A tyrosine on a helix of ParE, a plasmid stabilization system protein from Flavobacteriaceae, stands amid a site of nonpolar side chains bordered by basic ones. The design aimed at it is a 73-residue minibinder. Structures and binding outcomes here are all computed, and none is measured.

Target: MKYTVKFEEGTLDNFLDAIAYYEKISNNLSDRFKNEFWAKIDTIKERPLHYQIRYKGIRVPHTKIFPFGIHFIVDGTTIRVLKILHHKQYYK

Starting binder: GVLEEVEEILEKVEWDDVFLFALWLNIEEFGLAINKLGKMTKDELIEEVMDFMEEYPDDEDTKYVIELILEAR

Each trial mutates the reference, meaning the best binder so far.

Binder L23, in helix 2, rests against target Y22 and P67 and hydrogen-bonds through its backbone to H86. Is the predicted effect of L23N on affinity positive, negative, or null?

Result: Strongly positive, and the variant becomes the reference. Asparagine keeps those contacts and adds a hydrogen bond to target Y22, which probably explains the gain.

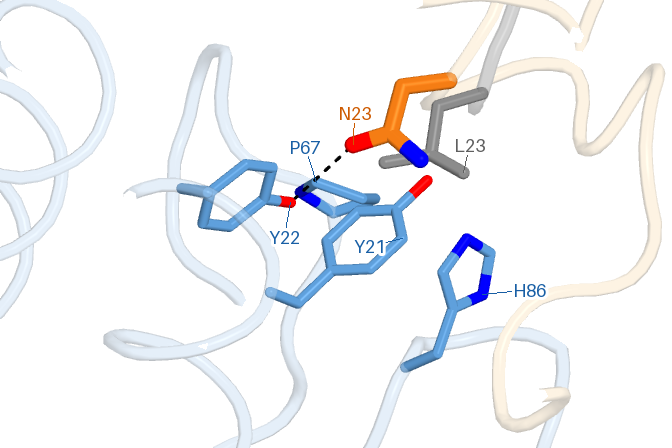
L23N beside target Y22, P67 and H86, with the old side chain gray, the new one orange and target residues blue. Here and below, any dashes link polar atoms that lie close in one sampled model; a bond that most other predictions lack is treated as absent in the text.

Neither V6 in helix 1 nor loop residue I27 steadily touches the target. Is the V6A/I27G variant expected to weaken or strengthen the association?

Result: It strengthens it in the model, and both mutations carry forward. G27 grazes target K88 and Q89, while binder E28 gains a backbone hydrogen bond to Q89. Glycine may let the loop settle, though its effect is not isolated.

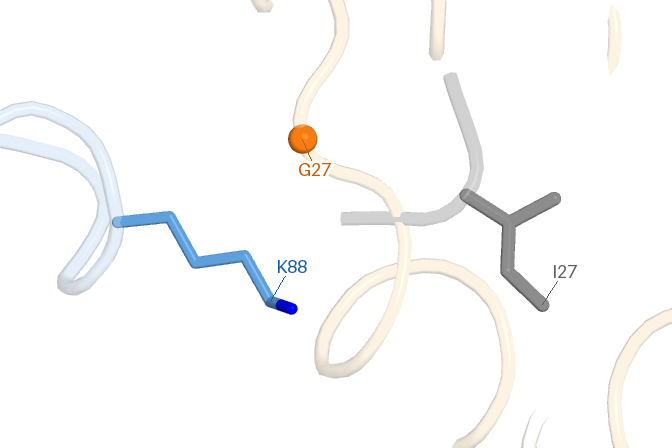
I27G near target K88, with the old binder laid onto the new pose.

Binder F30, in helix 3, nestles among target A18, Y21, Y22, F68 and H86. Binder Y64, in helix 5, touches target H62 and hydrogen-bonds to the K64 backbone. Does the F30A/Y64A variant hold on more tightly?

Result: Seemingly not; its predicted grip loosens greatly, and no reliable pose emerges. Losing either ring could be responsible.

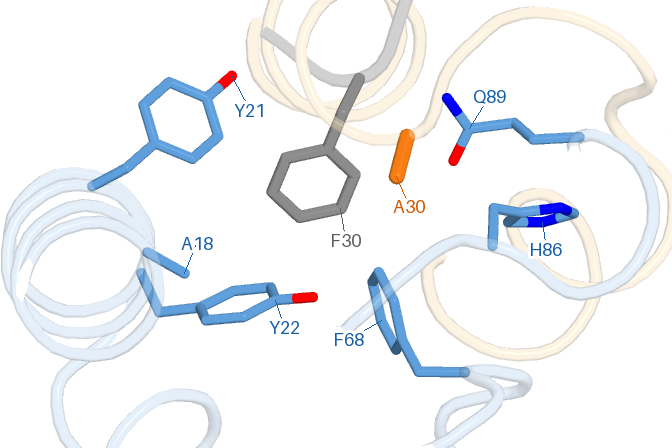
F30A among target A18, Y21, Y22, F68 and H86.

Binder W24, in helix 2, lies against target H62, K64, I65, F66, P67 and H87, also hydrogen-bonding to H87. Does W24D tend to improve or spoil modelled binding?

Result: It spoils it badly, leaving the binder's placement uncertain. A small, charged aspartate presumably cannot replace a broad ring on this largely nonpolar patch.

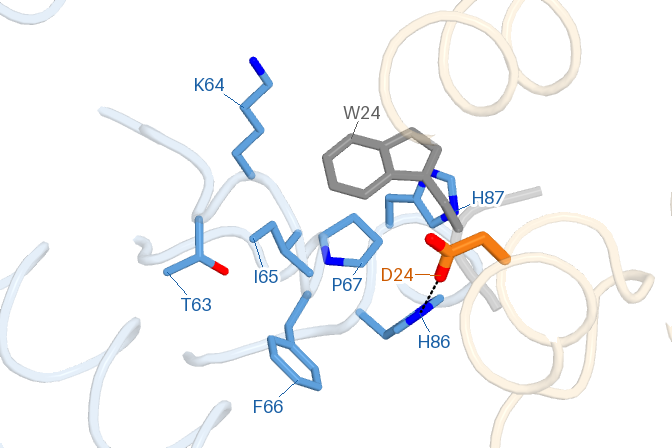
W24D beside target I65, F66, P67 and H87.

In binder helix 2, D17 forms a salt bridge with target R32, and L20 touches target L29, I65 and F66. Can D17S with L20F be regarded as beneficial for engagement?

Result: No, the pair is predicted to be very detrimental, with no dependable pose. The lost charge, crowding by phenylalanine, or both may be to blame.

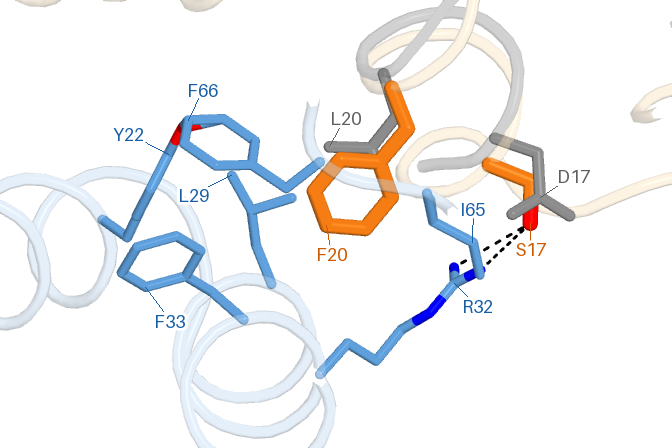
D17S and L20F near target L29, R32, I65 and F66.

Binder I34, in helix 3, meets target Y21, Y22 and I25, while binder E71, in helix 5, pairs with target K64. Is the computed effect of I34F with E71K on affinity positive, negative, or null?

Result: Strongly negative. F34 contacts only target Y21, adding a backbone hydrogen bond there, and K71 loses the salt bridge. A poorly fitting ring and repulsion between lysines are both plausible causes.

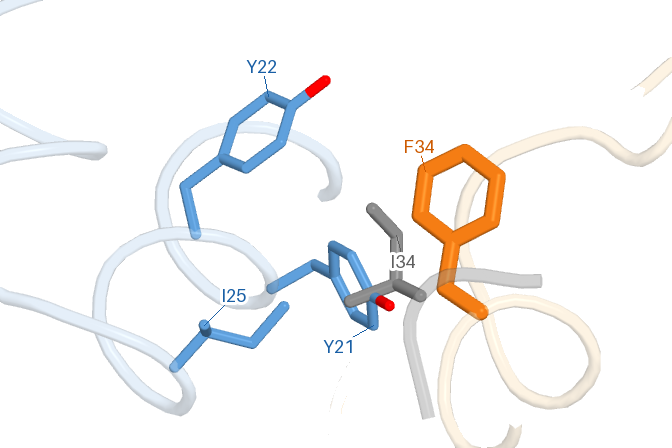
I34F beside target Y21, Y22 and I25.

Binder D16, in helix 2, hydrogen-bonds to target N28 and touches L29; binder E28 has its backbone bond to target Q89. Does the D16N/E28D variant weaken or strengthen the predicted association?

Result: It weakens it. N16 keeps the same contacts, but D28 lets go of the target. That loss may matter, as may removing a negative charge near target R32.

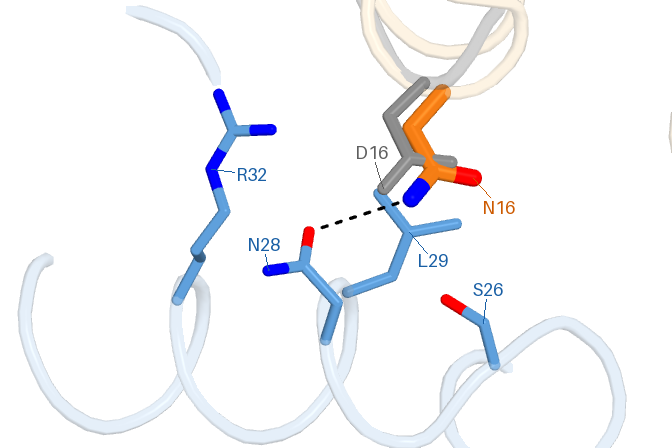
D16N near target S26, N28, L29 and R32.

Binder L20 sits against target L29, I65 and F66, and binder E28 ties the loop to target Q89. Does the L20Q/E28P variant hold the target more tightly?

Result: Seemingly not; its computed grip is far looser, without a trustworthy pose. Glutamine may be too polar for the patch, or proline, which lacks a backbone NH, may disrupt the loop.

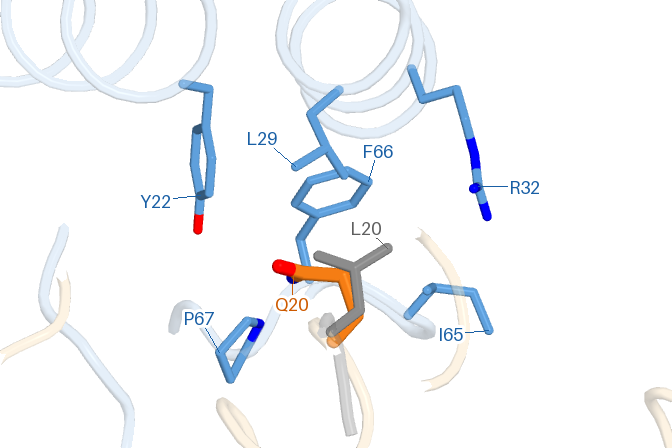
L20Q near target L29, I65 and F66.

Binder N23 hydrogen-bonds to target Y22 and H86 and touches P67, while binder I34 covers target Y21, Y22 and I25. Would you expect N23L with I34F to improve or spoil binding?

Result: The pair is predicted to spoil it severely. L23 gives up the hydrogen bond to target Y22, and F34 loses target I25. The first loss fits the earlier benefit of asparagine, although both could contribute.

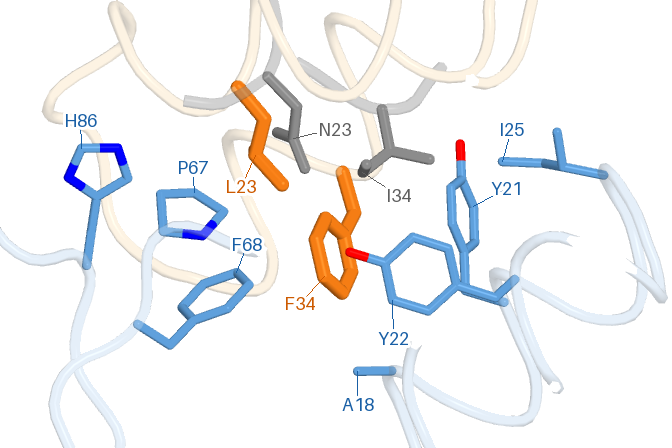
N23L and I34F among target Y21, Y22, I25, P67 and H86.

Binder I34 offers a branched hydrocarbon to target Y21, Y22 and I25. Can I34D alone be regarded as beneficial?

Result: No, it is detrimental in the model. D34 makes no lasting contact, and binder F30 loses target A18 and Y22. This nonpolar surface probably cannot repay the cost of stripping water from a carboxylate.

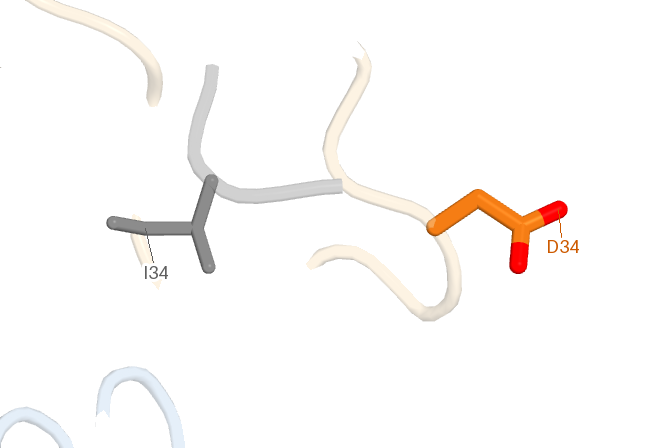
I34D, with the old binder laid onto the new pose and no target residue close enough to draw.

Binder loop residue E29 only brushes target Q89, whereas binder I34 leans on target Y21, Y22 and I25. Is the predicted effect of E29T with I34L on affinity positive, negative, or null?

Result: Negative. Both new residues keep the old contacts, so these do not explain the decline. Binder E28 does lose its bond to target Q89, perhaps reflecting a shifted loop.

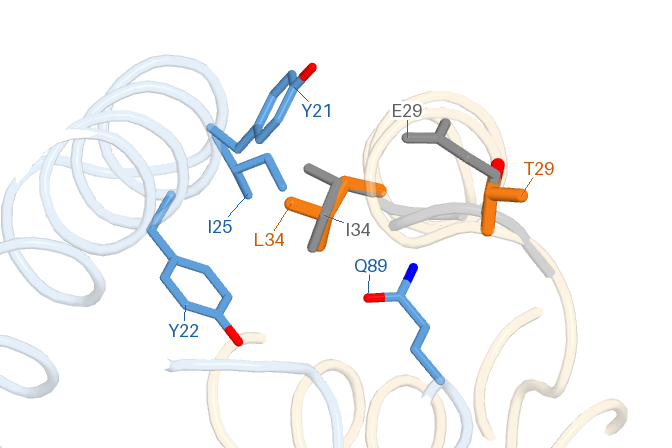
E29T and I34L with target Y21, Y22, I25 and Q89.

Binder L20 contacts target L29, I65 and F66, and binder F30 spans target A18, Y21, Y22, F68 and H86. Does the L20T/F30L variant weaken or strengthen the modelled association?

Result: It does neither appreciably, and the reference stays. T20 retains target I65 and F66, and L30 only target F68. The contacts do not explain why a sparser interface fares about as well.

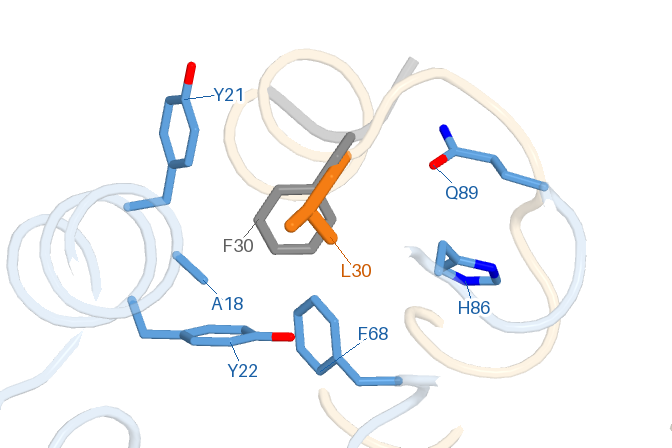
F30L among target A18, Y21, Y22, F68 and H86.

Binder F19, in helix 2, presses on target Y22, I25 and L29, while G31 in binder helix 3 skims target Y21. Does the F19W/G31S variant hold on more tightly?

Result: Seemingly not; its predicted grip loosens sharply. S31 still skims target Y21, but W19 loses target I25, and binder N23 and W24 shed contacts too. The added bulk may displace helix 2.

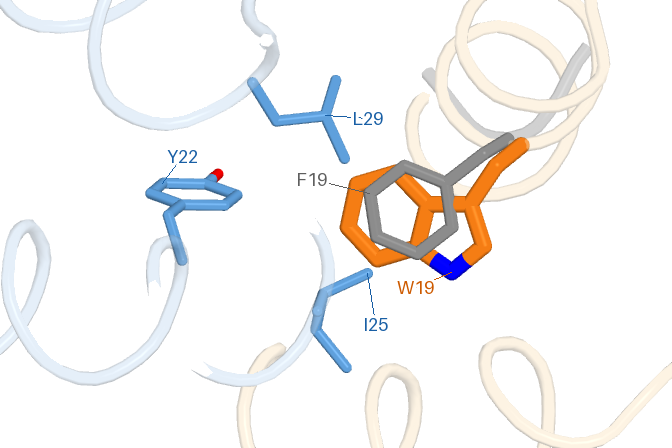
F19W beside target Y22, I25 and L29.

Binder D16 reaches target N28 and L29, while A72 in binder helix 5 has no stable contact. Does D16E with A72Y tend to improve or spoil predicted binding?

Result: It tends to improve it, and both mutations enter the reference. E16 adds a hydrogen bond to target S26 and a salt bridge with R32, whereas Y72 just grazes target I65. Glutamate's longer reach is a plausible reason, but neither mutation is tested alone.

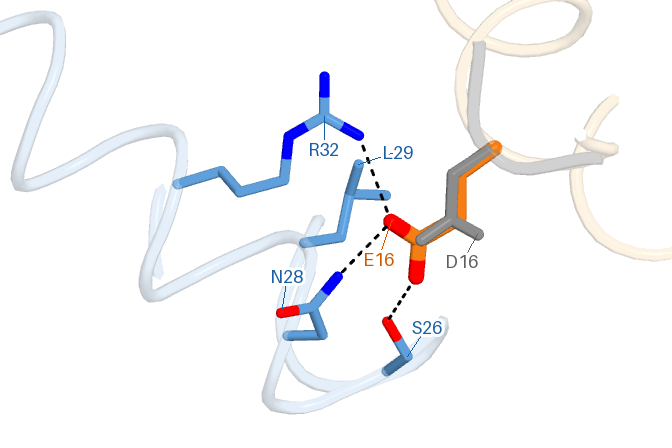
D16E near target S26, N28, L29 and R32.

Binder N23 engages target Y22, P67 and H86, and binder W24 spreads over target H62, K64 through P67, and H87. Can N23M with W24V be regarded as beneficial for engagement?

Result: No, it is computed to be highly detrimental. M23 scarcely reaches target H86, and V24 keeps only target P67 and the backbone bond to H87. Lost hydrogen bonds and lost ring surface probably both count.

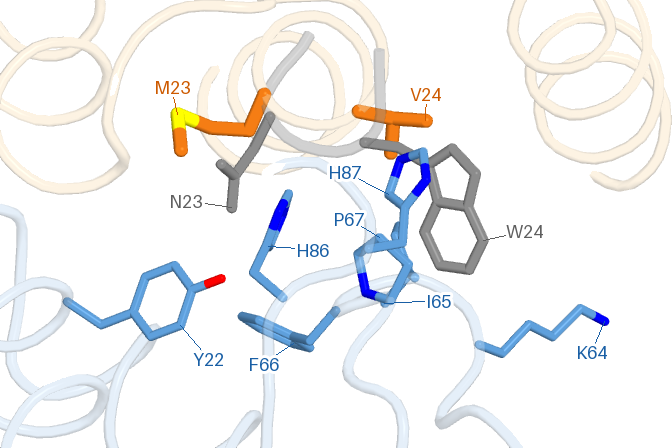
N23M and W24V near target Y22, F66, P67, H86 and H87.

Binder E16 engages target S26, N28, L29 and R32, and binder E28 bonds to target Q89. Is the expected effect of E16K with E28R on affinity positive, negative, or null?

Result: Strongly negative, with no convincing pose. Turning two acids into bases probably brings repulsion from this basic site, notably at target R32.

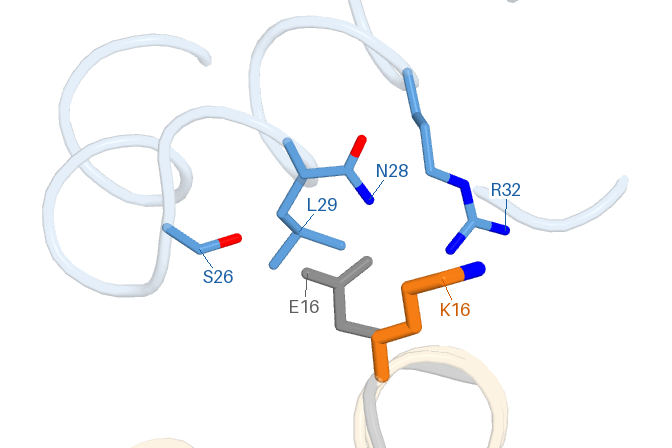
E16K near target S26, N28, L29 and R32, with the variant laid onto the earlier design's pose.

The best design overall carries V6A, D16E, L23N, I27G and A72Y. It is predicted to bind far better than the starting binder, and its interface is modelled with confidence.

Final binder: GVLEEAEEILEKVEWEDVFLFANWLNGEEFGLAINKLGKMTKDELIEEVMDFMEEYPDDEDTKYVIELILEYR

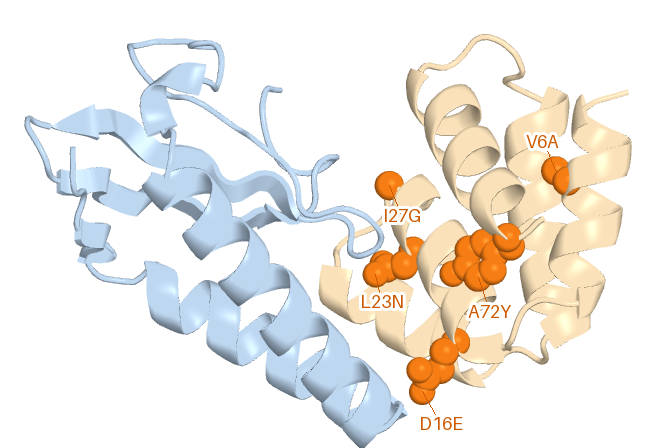
The final complex, with the target pale blue, the binder pale orange and side chains that differ from the start as orange spheres.

The predictions favor an interface carried by binder helix 2. They want tryptophan at 24 against the target loop around F66, and asparagine at 23 to hydrogen-bond with target Y22. Acids at binder positions 16 and 17 suit target R32, as those at 61 and 71 suit target K88 and K64. Binder F19 and I34 cover the nonpolar face of the target helix, and glycine at 27 may help the loop bond to target Q89. Binder L20 and F30 add nonpolar contact, though threonine and leucine together are tolerated there.

The clearest thing to avoid is aspartate at binder position 24 or 34. With less certainty, because the mutations come in pairs, the predictions also disfavor bulkier aromatics at 19, 20 and 34, stripping the rings from both 30 and 64, replacing E28, and putting positive charges opposite the target's basic residues.